The target is a phage-associated protein from Neisseriaceae, or possibly one domain of it. The binding site comprises a helix, the loop that follows it and a short stretch of strand, and the binder is an antibody Fv.

Target sequence: MAKQAIAIKHEIEDESTGAVAAYHVIEYVSIDYKYGSATATLNGYVSKKTYEAGRNPLCSHSVTVNALPEDGEVSRAWLYGKAVEQENGQSVFSGAELVEA

Starting design: VH: DVQLQESGPSLVKPSQTLSLTCSVTGDSVSRKAWSWIRKFPGNRLEYMGYVLLPEFIYYNPSLKSRISITRDTSKNQYYLDLNSVTTEDTATYYCANFNLDYWGQGTLVTVSA VL: DIVLTQSPATLSVTPGNSVSLSCRASQSIGNALHWYQQKSHESPRLLIKYASKLESGIPSRFRGRGRGTRFRLSINSVETEDFGMYFCQQSFQRPRTFGGGTKLEIK

Backbone model:
Amino acid sequence: MAKQAIAIKHEIEDESTGAVAAYHVIEYVSIDYKYGSATATLNGYVSKKTYEAGRNPLCSHSVTVNALPEDGEVSRAWLYGKAVEQENGQSVFSGAELVEA
Amino acid sequence: DVQLQESGPSLVKPSQTLSLTCSVTGDSVSRKAWSWIRKFPGNRLEYMGYVLLPEFIYYNPSLKSRISITRDTSKNQYYLDLNSVTTEDTATYYCANFNLDYWGQGTLVTVSA
Amino acid sequence: DIVLTQSPATLSVTPGNSVSLSCRASQSIGNALHWYQQKSHESPRLLIKYASKLESGIPSRFRGRGRGTRFRLSINSVETEDFGMYFCQQSFQRPRTFGGGTKLEIK
Repeated sequence: MAKQAIAIKHEIEDESTGAVAAYHVIEYVSIDYKYGSATATLNGYVSKKTYEAGRNPLCSHSVTVNALPEDGEVSRAWLYGKAVEQENGQSVFSGAELVEA
Repeated sequence: DVQLQESGPSLVKPSQTLSLTCSVTGDSVSRKAWSWIRKFPGNRLEYMGYVLLPEFIYYNPSLKSRISITRDTSKNQYYLDLNSVTTEDTATYYCANFNLDYWGQGTLVTVSA
Repeated sequence: DIVLTQSPATLSVTPGNSVSLSCRASQSIGNALHWYQQKSHESPRLLIKYASKLESGIPSRFRGRGRGTRFRLSINSVETEDFGMYFCQQSFQRPRTFGGGTKLEIK
């Protein structure tokens, strides 16, 4: 079984608090079938442990992908990959590390 | 700190495959995207492509099907293969991270008979 | 492909004076324009990302401005260590492309 992306590891300082979120999880996705786009909302947690313990996120960030996969299903794994490879300044996660499981 | 180092032959004959290695220290090749860039004589830079995961690879269309970028995560290395080279492929080749804020020192590859 | 045109090709300056380098894109690229310095026998060094954001460790005499199709890199009071090549790079649309460069040389 091939591993799949389940989160993004990236340090982002929350502007309002100065706290650093390092573990980002897609917890909401909206899909625009008419125009062929998907927007993922990633909630940022202090750590993987904090997330797994059910603690509150520090922040959230959105990533918009202006395409849908050819097979039609938008998976979180696919969206994580799309988030880290974005180039147009629309993703704070460009170049970040995928967490796989 | 992140460091990248290119290695490979400095001379390649026309029609052969140019093969280079990028060794990365201070960061992991796995689960991040990593780039190859080249600089031609006359200061023209060309972004060649990146590898992230098997389903997330990008190649510049200008290189068509001649380019392959692969990786070996156990060695923390990634590779450039450029097939069917001509003298027009003579350039300094750089590896770099995805955001192009860390670059290797570059390696000059001359394509000559 | 998005073409980036840099001007002038060569800029001669006496240390202490200020300079401004131009990069023009063949179509609007928002703020997705980055500036690099490359000295002889060195790899490129990122100076400014997203038109105006100074990279960590880069002296404040470097300043970037612009949006859309017209971008400028300013160097206030050029120092001897600043001589070399400067190029812009866009990340708005694949493939990423670079400008042809501006050579900054001592007058």

Residues are numbered sequentially along each chain rather than by an antibody convention. In the starting design, the heavy chain meets the target's helix (Trp78 to Glu85) and strand (Glu97, Leu98), while the light chain faces its loop around Glu87 and Asn88. All structures and binding outcomes here are predictions, with no experimental affinity data behind them. Each candidate is compared with the parent sequence, meaning the best design up to that point.

## Candidate 1

Heavy-chain N99H with light-chain S91D and F92Y is predicted to impair binding severely. Heavy-chain His99 and light-chain Asp91 both hydrogen-bond to target Asn88, but the backbone bond from light-chain position 91 shifts from target Asn88 to Gly89. Light-chain Arg96 also stops packing against target Glu87. These modest changes do not readily explain so large a loss.

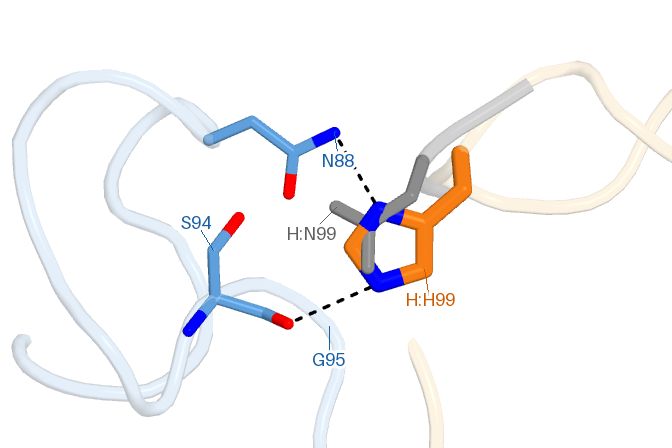
Heavy-chain N99H beside target Asn88, Ser94 and Gly95, with the old side chain gray, the new one orange and target residues blue. Throughout, dashed lines are the polar contacts of just the one model drawn; the text counts only contacts that most of the models share.

## Candidate 2

With heavy-chain R31K and light-chain F92Y and R96K, predicted affinity rises. Heavy-chain Lys31 gives up the salt bridge to target Glu97 but keeps the backbone bond to Leu98, and light-chain Lys96 preserves the salt bridge to target Glu87. Light-chain Tyr92 lies against target Gly89 and Gln90, which phenylalanine did not reach, while heavy-chain Asn99 gains hydrogen bonds to target Asn88 and Ser94. A closer grip on the loop may account for the gain, and all three substitutions are carried forward.

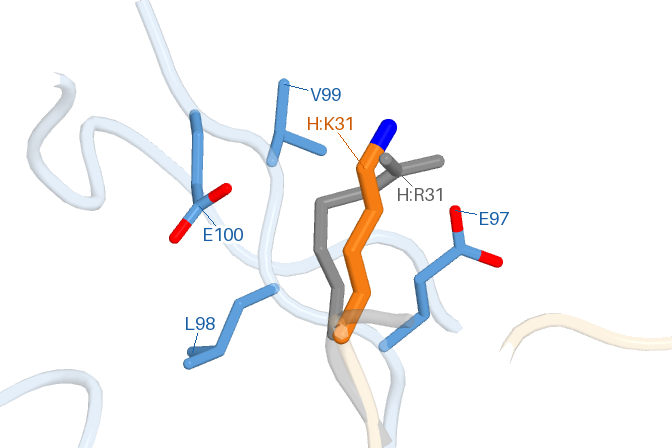
Heavy-chain R31K beside target Glu97, Leu98 and Glu100.

## Candidate 3

Heavy-chain L52I and N99L with light-chain Y92W bring a large predicted loss. In CDR-H3, leucine cannot make the asparagine's hydrogen bonds to target Asn88 and Ser94. In CDR-H2, isoleucine leaves target Gly81 and Leu98 and contacts Val84 and Glu85. Light-chain Trp92 rests on target Asn88 and loses the backbone bond to Gln90, so any of the three could be responsible.

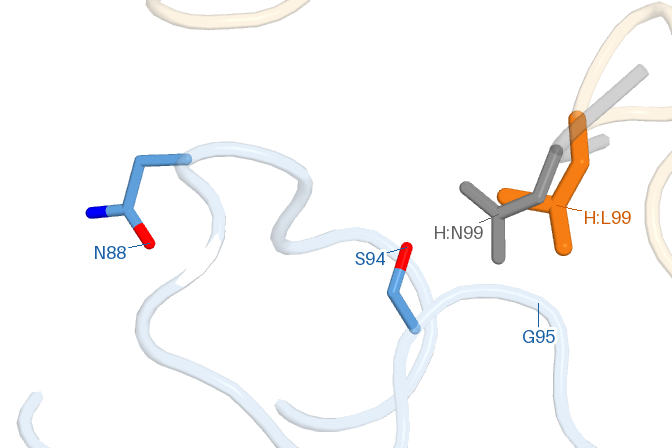
Heavy-chain N99L beside target Asn88, Ser94 and Gly95.

## Candidate 4

Heavy-chain A33P and L53G with light-chain Y92M are predicted to improve binding. In CDR-H1, proline packs against target Val84 and Gly95, where alanine made no steady contact, and its nonpolar ring plausibly suits this patch. Heavy-chain Gly53 removes a side chain that only grazed the target, and light-chain Met92 retains the Gly89 contact and the backbone bond to Gln90 on the target loop. No substitution is isolated, and together they form the new parent sequence.

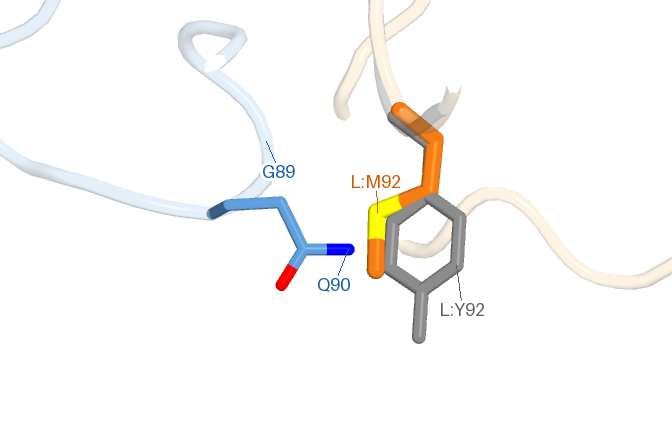
Light-chain Y92M beside target Gly89 and Gln90.

## Candidate 5

Predicted affinity falls sharply with heavy-chain L52W and light-chain Y50F and S91R. Light-chain Ser91 had hydrogen-bonded to target Asn88 and Gly89, whereas arginine merely brushes the loop, perhaps because it is too long to nestle there. Light-chain Phe50 no longer packs against target Asn88. Heavy-chain Trp52 keeps the leucine's partners, so the visible damage centres on the loop.

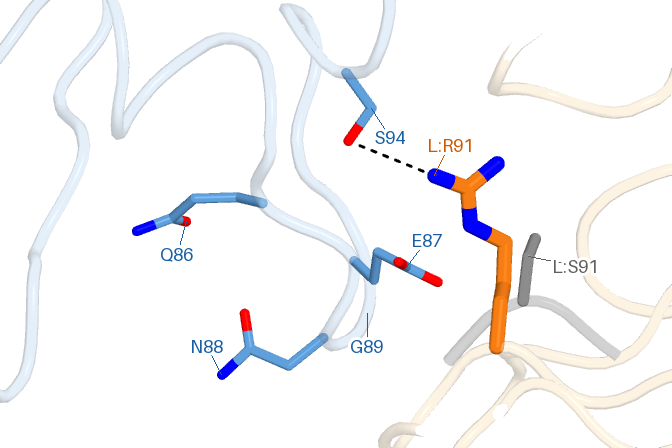
Light-chain S91R beside target Glu87, Asn88 and Gly89.

## Candidate 6

Heavy-chain P33H and N99S with light-chain R94E are predicted to be very harmful. The complex cannot be modelled reliably, so the new contacts are unknown. Histidine may crowd target Val84 and Gly95, serine may be too short to link Asn88 and Ser94, and glutamate may be repelled by Glu85 and Glu87.

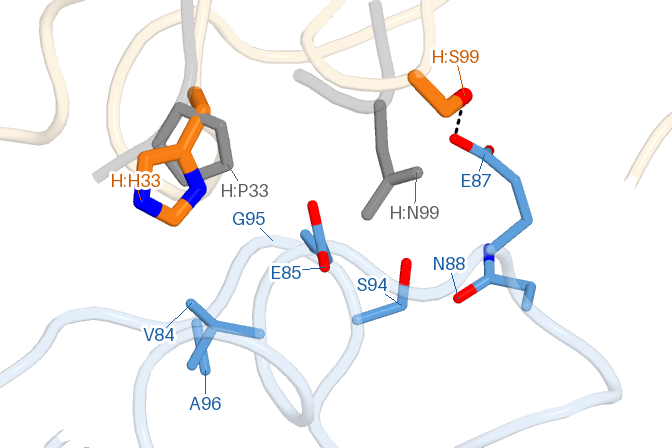
Heavy-chain P33H and N99S with target Val84, Asn88, Ser94 and Gly95.

## Candidate 7

Heavy-chain K32I and F56D with light-chain M92H are predicted to diminish binding greatly. Heavy-chain Phe56 had covered target Trp78, Gly81, Lys82 and Glu85. Aspartate forms a salt bridge with that lysine, but uncovers much of the helix and brings a like charge near the glutamate, probably a poor exchange. Heavy-chain Ile32 still touches target Glu97, while light-chain His92 loses contact with target Gly89.

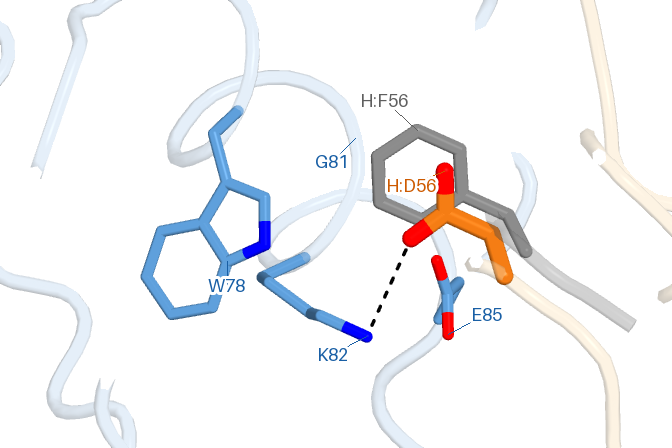
Heavy-chain F56D beside target Trp78, Gly81, Lys82 and Glu85.

## Candidate 8

Heavy-chain Y50H, E55D and F98L leave predicted affinity about the same, and the parent sequence stands. Like tyrosine, heavy-chain His50 both packs against and hydrogen-bonds to target Glu85. Heavy-chain Leu98 loses target Gln86 and Ser94 but keeps Glu85 and Gly95, which apparently suffices. Heavy-chain position 55 stays peripheral.

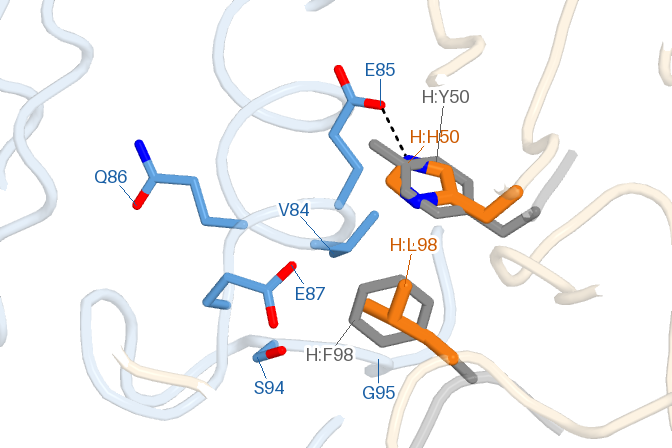
Heavy-chain F98L and Y50H beside target Glu85, Gln86, Ser94 and Gly95.

## Candidate 9

Heavy-chain Y50K and F98V with light-chain M92Q give a predicted loss. Heavy-chain Lys50 forms salt bridges with target Glu85 and Glu87, yet heavy-chain Val98 scarcely reaches the surface that phenylalanine covered. Light-chain Gln92 also lets go of target Gly89. The added charge pairs seem unable to offset the poorer packing.

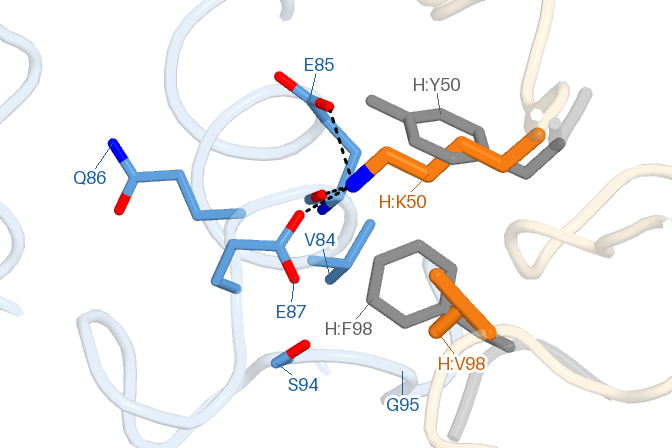
Heavy-chain F98V and Y50K beside target Glu85, Glu87, Ser94 and Gly95.

## Candidate 10

Heavy-chain I57V with light-chain Y50D and R94T is predicted to be harmless, though no better, and is not retained. Light-chain Asp50 trades packing on target Asn88 for a hydrogen bond, and light-chain Thr94 bonds to target Glu87, which arginine only skirted. Heavy-chain Asn99 loses its hold on target Asn88, so the changes may cancel. Heavy-chain position 57 remains marginal.

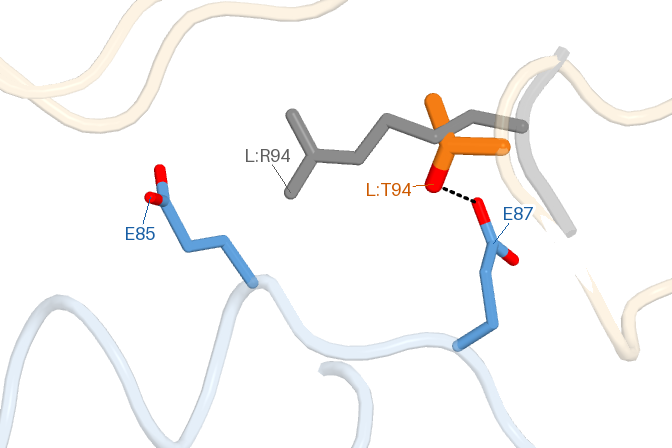
Light-chain R94T beside target Glu85 and Glu87.

## Candidate 11

With heavy-chain S30A and Y58F and light-chain K53T, predicted affinity is essentially unchanged. Heavy-chain position 30 only grazes target Glu100, and the other two make no steady contact before or after. The parent sequence is kept.

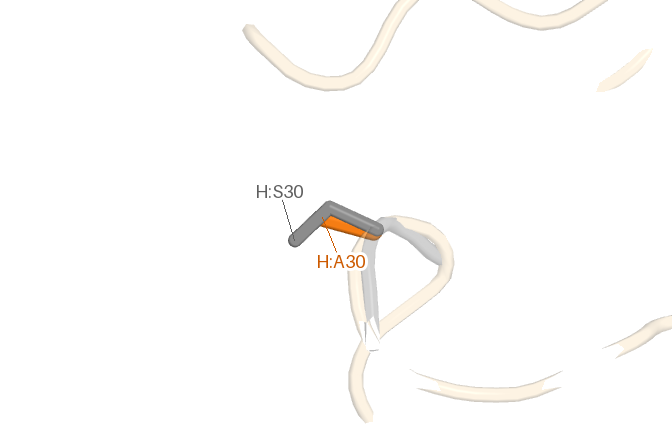
Heavy-chain S30A, with no target residue near enough to be drawn.

## Candidate 12

Heavy-chain F56H and Y58F with light-chain A32N are predicted to be neutral and are not carried forward. Heavy-chain His56 covers the same helix residues as phenylalanine and adds a hydrogen bond to target Glu85, suggesting that a polar ring can serve here. Light-chain Asn32 gains packing on target Asn88 as heavy-chain Asn99 loses it, and heavy-chain Phe58 stays clear of the target.

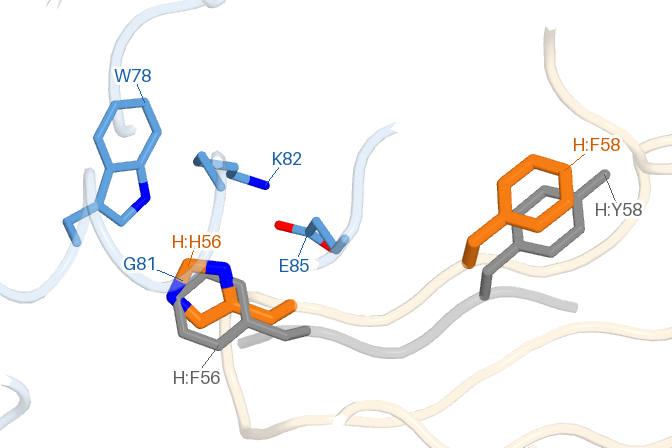
Heavy-chain F56H and Y58F, shown with target Trp78, Gly81, Lys82 and Glu85.

## Candidate 13

Heavy-chain L52S and F56K with light-chain R94E are predicted to impair binding drastically. No trustworthy arrangement of the complex emerges. The heavy-chain substitutions remove the hydrophobic side chains that covered the target's helix and Leu98, and the light-chain glutamate again places negative charge near target Glu85 and Glu87. Either could contribute.

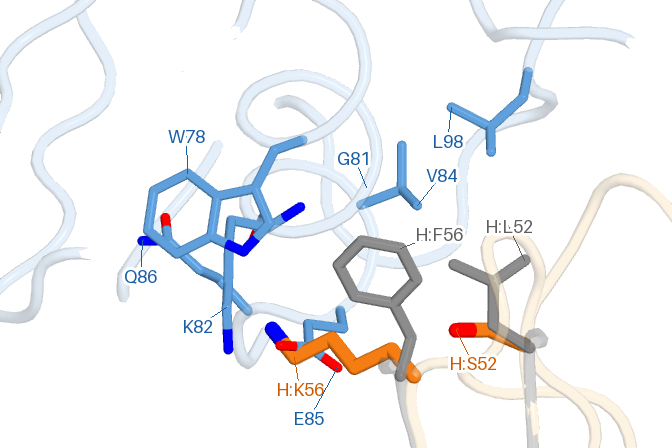
Heavy-chain F56K and L52S laid onto the parent sequence's pose, beside target Trp78, Gly81, Lys82 and Leu98.

## Candidate 14

A large predicted loss follows heavy-chain L52F, F56K and N99S. Heavy-chain Phe52 extends its packing to target Val84 and Glu85, but heavy-chain Lys56 retains only Glu85 from the target helix. Heavy-chain Ser99 loses the hydrogen bonds to target Asn88 and Ser94. Extra bulk at one position apparently cannot replace what the other two supplied.

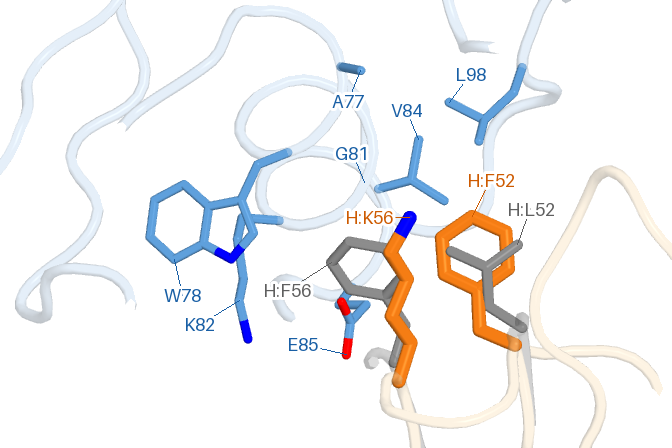
Heavy-chain L52F and F56K beside target Trp78, Gly81, Val84, Glu85 and Leu98.

## Candidate 15

Heavy-chain K32T, F98H and N99L are predicted to diminish binding. Heavy-chain Thr32 keeps its contact with target Glu97, and heavy-chain His98 keeps most of the phenylalanine's packing while bonding to the target backbone at Glu85 and Gln86. Heavy-chain Leu99 touches target Asn88 and Ser94 without hydrogen-bonding to either, which makes it the likeliest cause.

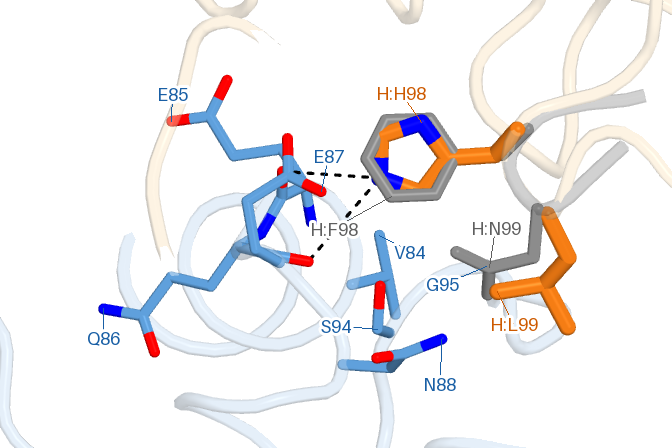
Heavy-chain F98H and N99L beside target Glu85, Gln86, Asn88 and Ser94.

## Candidate 16

Predicted affinity falls steeply with heavy-chain L52R and N99H and light-chain A32Y. Heavy-chain Arg52 keeps target Leu98 but leaves Gly81, placing a charge on a largely nonpolar patch. Heavy-chain His99 retains the bond to the backbone of target Ser94 but loses Asn88. New packing of light-chain Tyr32 against target Asn88 and Gly89 does not appear to compensate.

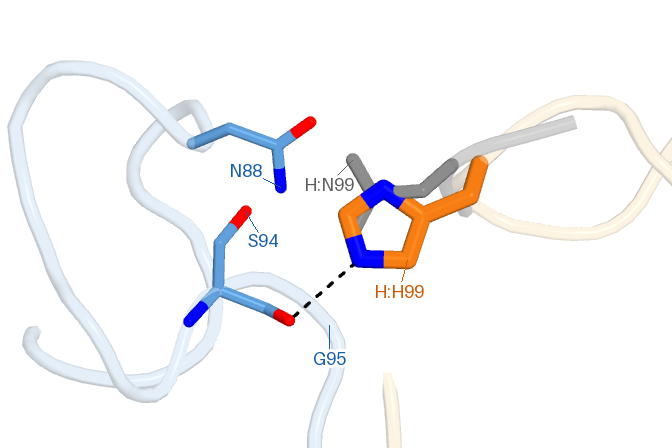
Heavy-chain N99H beside target Asn88, Ser94 and Gly95.

## What the predictions favor

The best design is candidate 4, which carries heavy-chain R31K, A33P and L53G and light-chain F92M and R96K relative to the start. Its interface is modelled with confidence, and it is predicted to bind far better than the starting design.

Final design: VH: DVQLQESGPSLVKPSQTLSLTCSVTGDSVSKKPWSWIRKFPGNRLEYMGYVLGPEFIYYNPSLKSRISITRDTSKNQYYLDLNSVTTEDTATYYCANFNLDYWGQGTLVTVSA VL: DIVLTQSPATLSVTPGNSVSLSCRASQSIGNALHWYQQKSHESPRLLIKYASKLESGIPSRFRGRGRGTRFRLSINSVETEDFGMYFCQQSMQRPKTFGGGTKLEIK

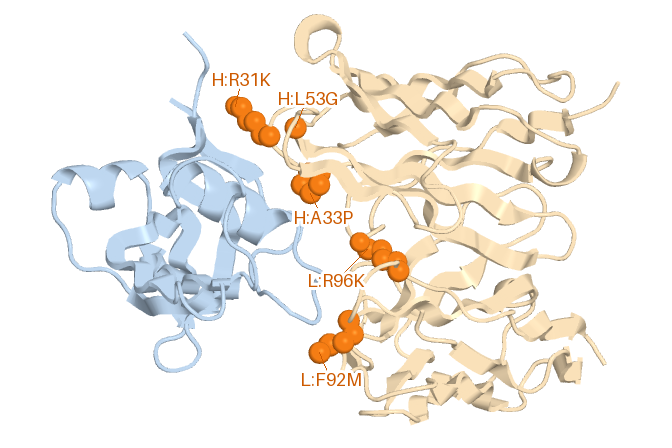
The final complex, with the target pale blue, the binder pale orange and side chains that differ from the start as orange spheres.

Because substitutions came in groups, the preferences at single positions are inferences. Over the target's helix and Leu98, the predictions favor a ring at heavy-chain position 56 (phenylalanine or histidine), leucine at 52 and a compact proline at 33. Against target Glu85, they favor a hydrogen-bonding ring at heavy-chain position 50, with phenylalanine or leucine at 98 reaching across to target Gly95.

At the target's loop, they favor small polar side chains, namely heavy-chain Asn99 and light-chain Ser91, around Asn88 and Ser94. Light-chain Met92 lies on target Gly89, and light-chain Lys96 supplies a positive partner for target Glu87. At the strand, heavy-chain position 31 keeps its backbone bond to target Leu98, while its salt bridge to Glu97 appears dispensable.

Every candidate that replaces heavy-chain Leu52 or Asn99, or light-chain Ser91, shows a predicted loss. The predictions also disfavor aspartate or lysine at heavy-chain position 56, valine at heavy-chain position 98 and glutamate at light-chain position 94. In general, they argue against giving up close packing for an extra salt bridge.